# Side-chain replacements in a minibinder against a Cryptomeria pectate lyase

An exposed protein strand poses a particular chemical problem. Its backbone can form hydrogen bonds with water as readily as with a partner, so a binder must replace that water while also accommodating the surrounding side chains. The site studied here, on probable pectate lyase 18 from Cryptomeria japonica, combined such a strand with polar loops and nonpolar patches. All structures, and all verdicts on binding, came from computed models of the interface and were never measured.

Target sequence: MLLGHSDAYTEDVKMQVTVAFNHFGEGLVQRMPRCRHGYFHVVNNDYTHWEMYAIGGSANPTINSQGNRFLAPDYRFHKEVTKHQDSTEGNWRSVGDLILNGAFFTASGAKESSSYAKASSMAARPSSIVGSITASSGVLTCRKGSSC

Starting minibinder, 93 residues: QRPDSIDVSLSEDEDEDLARRLARALRALGLPRAAFTFEDEDGDDVYLVEFELRDGRVEATVRNALGRPLDISEARARRIVRRAAERILRQLR

Predicted starting complex, target first:
Amino acid sequence: MLLGHSDAYTEDVKMQVTVAFNHFGEGLVQRMPRCRHGYFHVVNNDYTHWEMYAIGGSANPTINSQGNRFLAPDYRFHKEVTKHQDSTEGNWRSVGDLILNGAFFTASGAKESSSYAKASSMAARPSSIVGSITASSGVLTCRKGSSC
Amino acid sequence: QRPDSIDVSLSEDEDEDLARRLARALRALGLPRAAFTFEDEDGDDVYLVEFELRDGRVEATVRNALGRPLDISEARARRIVRRAAERILRQLR
């Protein structure tokens, strides 16, 4: 999932996106989402066993992560939730996230701006470990998490 | 005088049952470690609360989520750990 044009397309600073209620499961590599410029509310998603990382960003995005579950892969070198690409500074925050199996979220920058606070009116909910509330294209083969 | 982390014991009477339930949940799921990013209602800071299962017991550590030195009392750190443990247990069901 790529959000925004190129790093040089500064008109994307007006972009405000909510990524909510997704299951990003096994077989997904990275960029769930990839964020450039703009403001991104990543809320109430279930990330399991990503192959490289979960959330990517470049070109100074603002990323507010809330109420997600991050279950890292078993591979010891792919524990990072966040990937800060191309020397991005950006504003990265995690509040109310459940972080499992050695996953880690690297926070940086300033708190979210007041203009995004109005657009992000959705309240964060506690994530569900059973993942029953997710319904997105991120679910590769099965809706219920049965053997696929 | 401002440490980077505070180790919190949940072995006191009021916290012992909570600690046992968390240890049981982590063991059952095969997850020796769990963490939660917690925003305390009394302050502006966000805390990283880490739980680790060792020898059947849960050990807890509080850090500032931005890696800054902590400026909180041991009593406040214990309250933060208790709240985070409750949130994790609710979500591990």

In the starting model, the binder's second strand paired with the target's backbone through binder A35 and T37. Binder L31, L66 and the second helix met the surfaces to either side. At each step a script made several replacements in the parent sequence, the highest-ranked design up to that point, and the variant was compared with it.

1. T37V+L66F+Q91N+L92F ranked far worse and was discarded. No reliable complex emerged. Binder T37 had hydrogen-bonded to target S94 and to the backbone of target G96 and D97. Valine has a similar shape but no hydroxyl, a plausible liability here, although the replacements in the loop and second helix could also have been responsible.

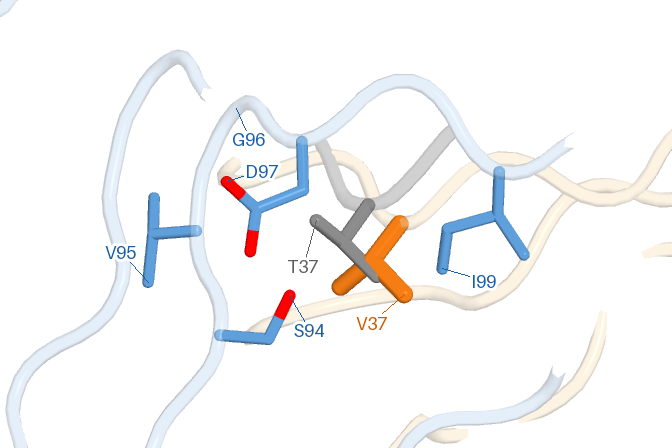
T37V laid onto the parent's pose near target S94, G96 and D97, with the old side chain gray, the new one orange and target residues blue. In every panel, a dashed line is a polar contact in that particular model; the description keeps to bonds found in a majority of the models.

2. R33E+L66V+Q91A+L92K left computed binding about level, and the parent was kept. Binder position 91 lost its contacts with target P126 and S127, including a hydrogen bond, and V66 retained target R93 but not A107. New contacts from binder L29 and I88 to target I129 may have compensated.

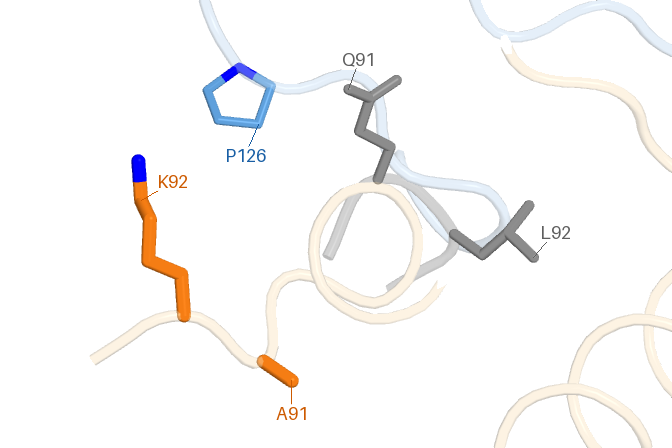
Q91A+L92K near target P126, with the old binder laid onto the new pose.

3. For V46F+L66Q+Q91H+L92Q, the predicted effect was strongly negative. The pose shifted, and binder H91 only grazed target P126 and S128. Binder F46 reached beyond target V95 to R93 and K111. That lysine gained a salt bridge with binder D45 but also lay near the like charge of binder R68. The added contacts evidently did not offset the other changes, and the variant was dropped.

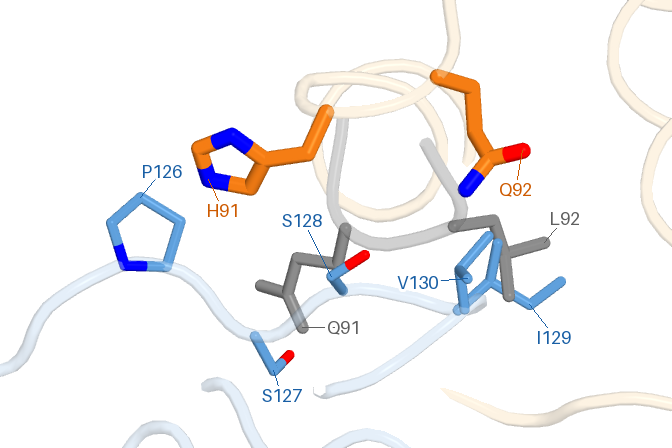
Q91H+L92Q near target P126, S127 and S128, with the old binder laid onto the new pose.

4. Computed binding went down sharply with F36N+D44Y+L66Y+L92K, which was rejected. The binder could not be placed with confidence. Its F36 had lain across target G96, D97 and L98, and a small polar asparagine would cover less of that stretch. The two new loop tyrosines were alternative suspects.

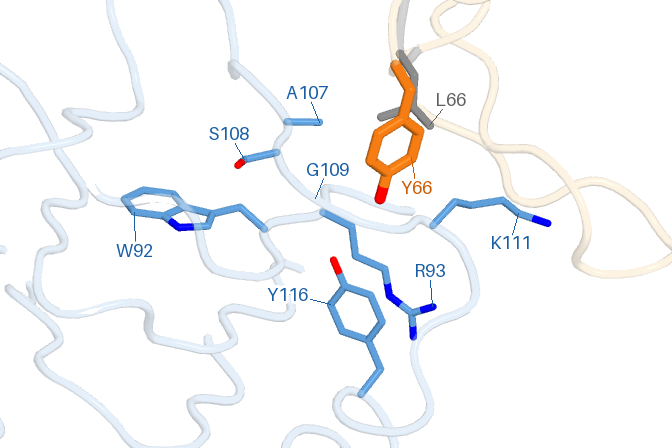
L66Y beside target R93, A107 and K111.

5. D44E+Q91A ranked better and became the parent sequence. Binder A91 rested against target S128, giving up the glutamine's contacts with P126 and S127. The longer E44 lightly touched target R93 as well as K111, both complementary in charge. Binder R33 also gained a backbone hydrogen bond to target N101 and contact with G102. Since Q91A had been part of a neutral variant in step 2, the gain could not be assigned to it alone.

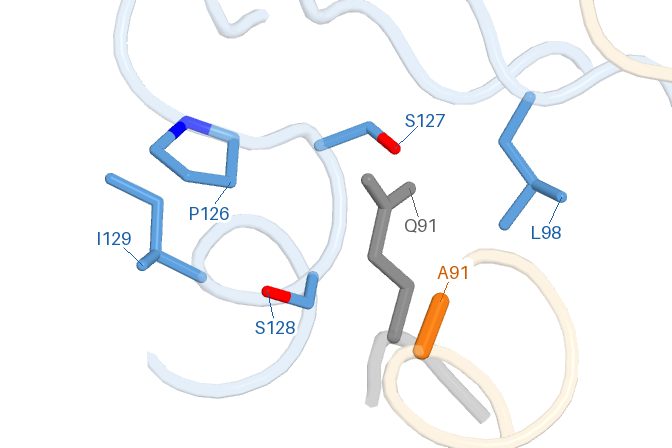
Q91A beside target P126, S127 and S128.

6. A34P+A35E+D42E+L48M was expected to reduce affinity greatly and was not kept. It yielded no dependable pose. Proline lacks a backbone NH and may have distorted the binder's pairing strand, while E35 put a charge where alanine had met the nonpolar target I99.

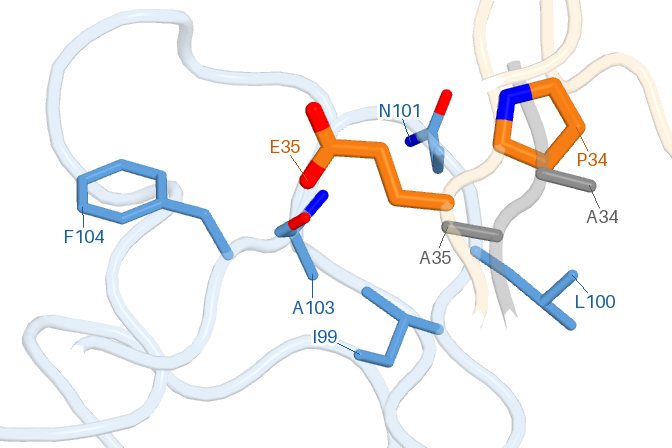
A35E+A34P laid onto the parent's pose near target I99, L100 and N101.

7. E39V+L66T+R90F+A91V ranked much worse, leaving the parent in place. Its pose was unresolved. In the parent, binder E39 had touched target V95, L66 had covered target R93, A107 and S108, and both R90 and A91 had met target S128. With all these regions altered together, no single cause stood out.

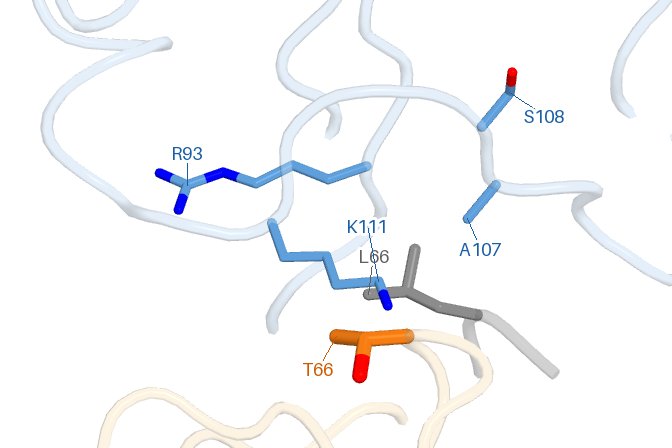
L66T beside target R93, A107, S108 and K111.

8. L31Q+R33L+L66R+R90A had a large negative predicted effect and was set aside. Binder R66 hydrogen-bonded to the backbone of target W92, S108, G109 and A110, but the pose moved. The binder lost its backbone bond from position 33 to target N101 and the contact of F36 with target L98, while Q31 and A90 loosened or released their holds. These losses probably outweighed the new bonds.

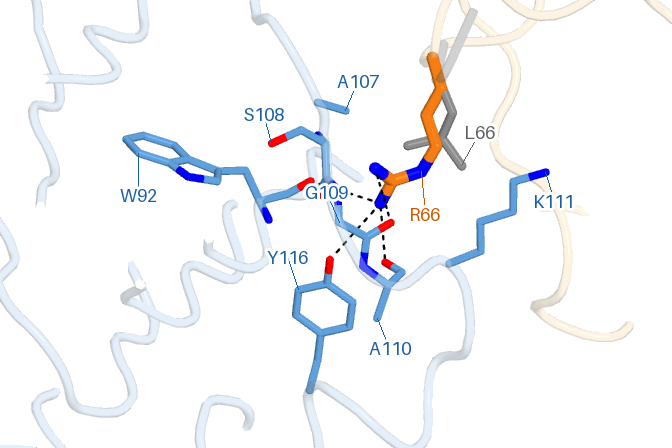
L66R beside target W92, S108, G109 and A110.

9. With A34L+F36Q, computed binding fell steeply, so the parent remained. No credible complex was obtained. As in step 4, an amide had replaced the binder ring over target G96 to L98, suggesting that the ring mattered. A bulkier residue at binder position 34, near target I99 and L100, might also have interfered.

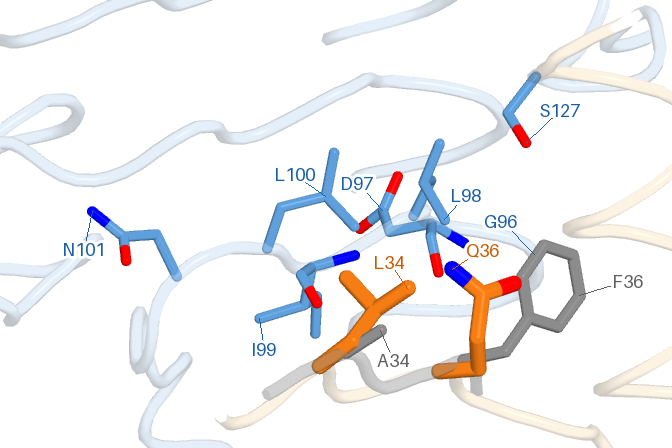
F36Q+A34L laid onto the parent's pose along target G96 to L100.

10. L31I+F36Y+L48F+A65L was expected to enhance affinity and was adopted as the parent. Binder F48 reached target I99, which the leucine had not steadily touched, and L65 spread over target S94, F105 and A107. Binder I31 kept the earlier contacts, whereas Y36 stayed on target G96 and D97 and binder A91 gained target L98. Wider nonpolar coverage may have helped, as may the departure of binder R68 from the like-charged target R93.

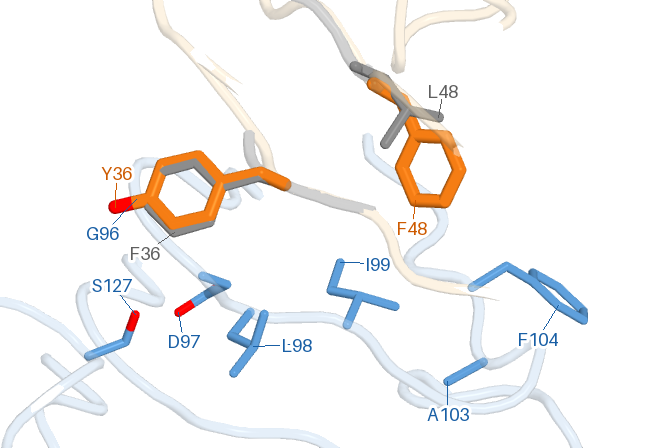
F36Y+L48F beside target G96, D97, L98 and I99.

11. R33F+A35L+Y36F+L66A was expected to hurt badly and went no further. Its placement was too uncertain to interpret. Phenylalanine had already served at binder position 36, so suspicion fell on added bulk at 33 and 35, whose backbones had bonded to target N101 and I99, or on the shortened side chain at 66.

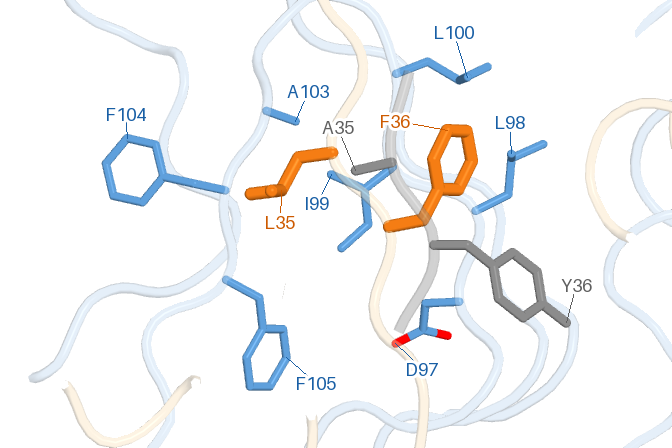
Y36F+A35L laid onto the parent's pose near target D97, L98 and I99.

12. A35V+E39Q+G43A+I88E ranked far below the parent and was discarded. Again there was no trustworthy pose. The replacements enlarged binder position 35, removed the charge with which E39 had paired with target K111, and restricted a flexible loop glycine. They also put a carboxylate where binder I88 had met target L98, probably a poor match.

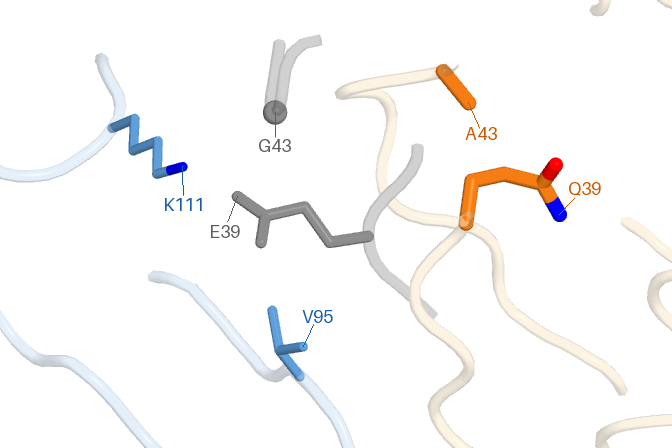
E39Q+G43A laid onto the parent's pose near target V95 and K111.

13. R33F+Y36V+V46Y+I88L lowered computed binding substantially and was rejected. Binder F33 preserved the backbone bond to target N101, and Y46 added hydrogen bonds to target R93 and the K111 backbone. However, binder V36 and L88 made only glancing contacts around target L98, and binder E39 and A91 left target V95 and S128. Loss of the ring at 36 was again a plausible cause.

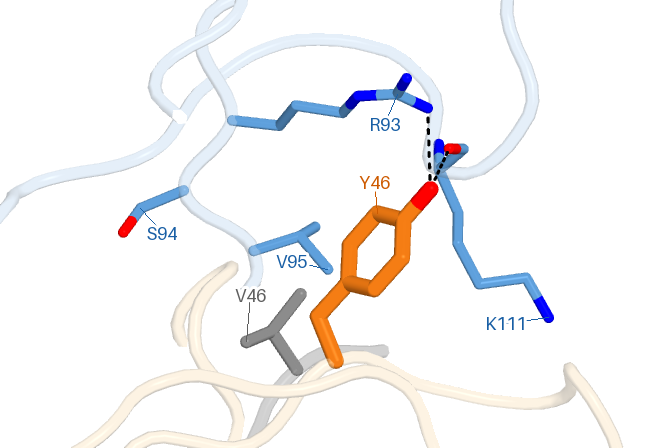
V46Y beside target R93, V95 and K111.

14. The predicted effect of D13E+I31Y+T37S+V46Y was neutral, and the parent stood. Binder S37 preserved the threonine's hydrogen bonds, consistent with a role for the hydroxyl. Binder Y31 exchanged target L100 for L71 and a hydrogen bond to target H49, E13 stayed clear of the interface, and I88 left target L98. Binder Y46 repeated its contacts from step 13, making it an unlikely sole cause of that decline.

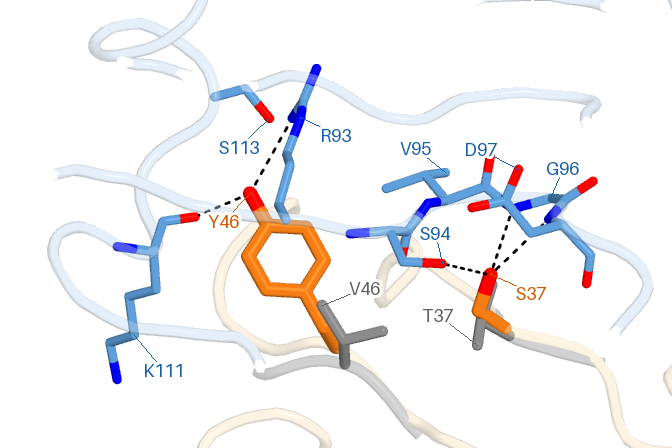
T37S+V46Y beside target R93 to D97 and K111.

15. L66R+I88N ranked about the same and was not carried forward. Binder R66 again bonded to the target backbone at W92 and S108 to A110, and now also to target Y116. Binder N88 still met target L98, while T37 lost its bond to the target S94 backbone. The arginine's gains may have been offset by the cost of shedding water or by the more polar residue at 88.

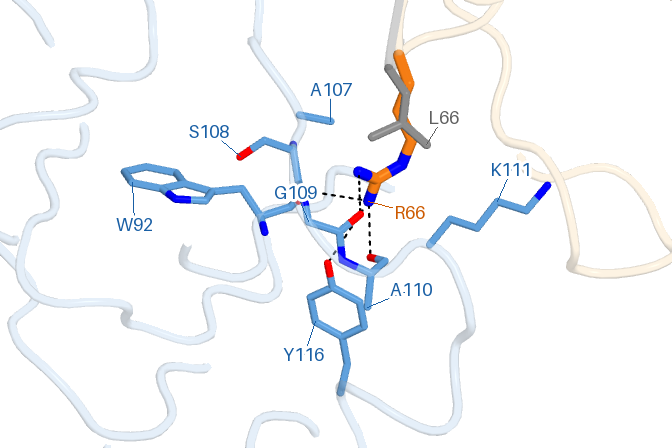
L66R beside target W92, S108 to A110 and Y116.

16. Y36F+E39Q+F48L+L66M made little difference to computed binding, so the parent was retained. Binder Q39 lost the salt bridge to target K111 and L48 withdrew from target I99. Meanwhile binder M66 lay against target A107, S108 and K111, and E44 bonded to target S113. Neither lost contact appeared indispensable in this setting.

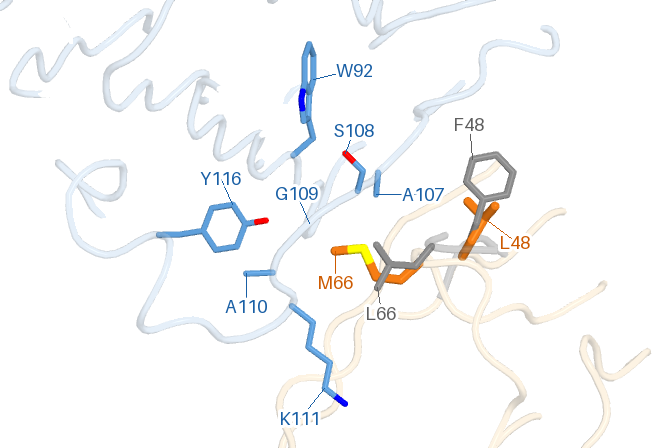
L66M+F48L, with target A107, S108 and K111 among the residues drawn.

17. Y36F+L65A was expected neither to help nor to hurt, and the parent was unchanged. Either ring at binder position 36 covered target G96 and D97. Binder A65 traded the leucine's side-chain contacts for a backbone hydrogen bond to target A107. Thus neither the tyrosine hydroxyl nor the leucine seemed necessary for the gain in step 10.

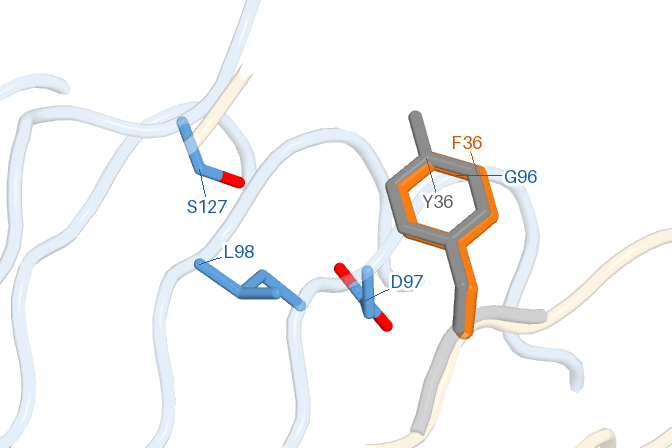
Y36F beside target G96, D97 and L98.

18. Computed binding went up with D4R+A35G+F48I+N64H, which became the parent. Binder G35 kept its backbone bond to target I99, although I48 only brushed that residue, and R4 made no lasting contact. Binder H64 newly met target K111, as did D45 and, through a backbone hydrogen bond, E44, while binder E39 reached target R93. Closer engagement of these basic residues may explain the gain, but no replacement was isolated.

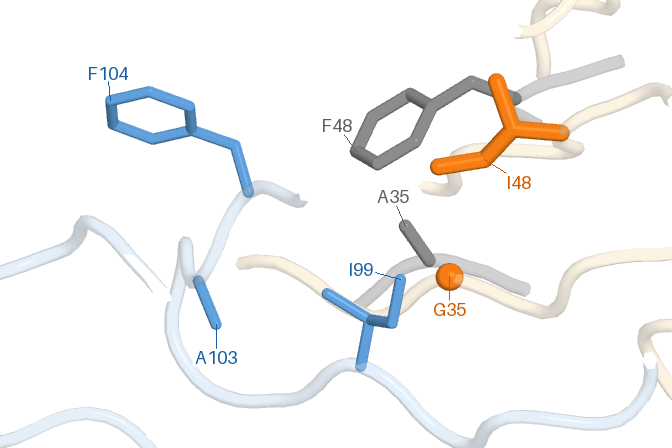
A35G+F48I beside target I99, A103 and F104.

The design from step 18 was the best overall. It accumulated the replacements of steps 5, 10 and 18, had a confidently modelled interface, and ranked far better than the start.

Final sequence: QRPRSIDVSLSEDEDEDLARRLARALRALGIPRAGYTFEDEDGEDVYIVEFELRDGRVEATVRHLLGRPLDISEARARRIVRRAAERILRALR

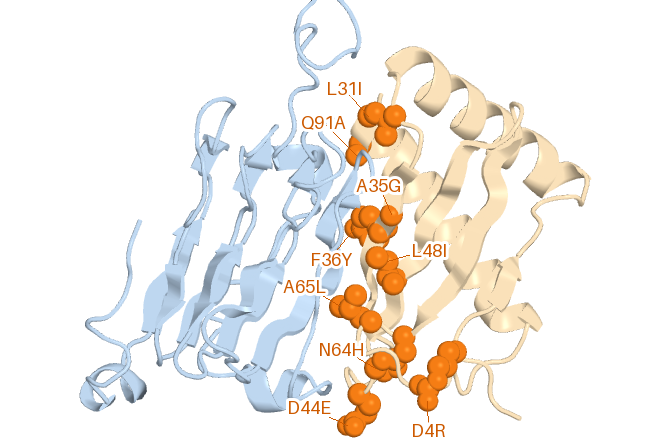
The final complex, with the target pale blue, the binder pale orange and side chains differing from the start shown as orange spheres.

For this target, the predictions favored a binder strand paired through positions 33, 35 and 37 with target N101, I99 and G96 to D97. Its preferred side chains were glycine or alanine at 35, an aromatic ring at 36, and threonine or serine at 37. Beside it, the final model used binder E39 and D45 for salt bridges with target R93 and K111, with H64 and L66 also against the lysine. Binder I31 met target N101, L65 and L66 covered target A107, and I88 and A91 met target L98, though these flanking positions tolerated some variety.

The predictions disfavored variants that enlarged binder position 34 or 35, removed the ring at 36 or the hydroxyl at 37, or placed an acid at 88. Extra hydrogen bonds from Y46 or R66 brought no net predicted gain in the combinations tried. Because replacements were always made together, these preferences remained inferences.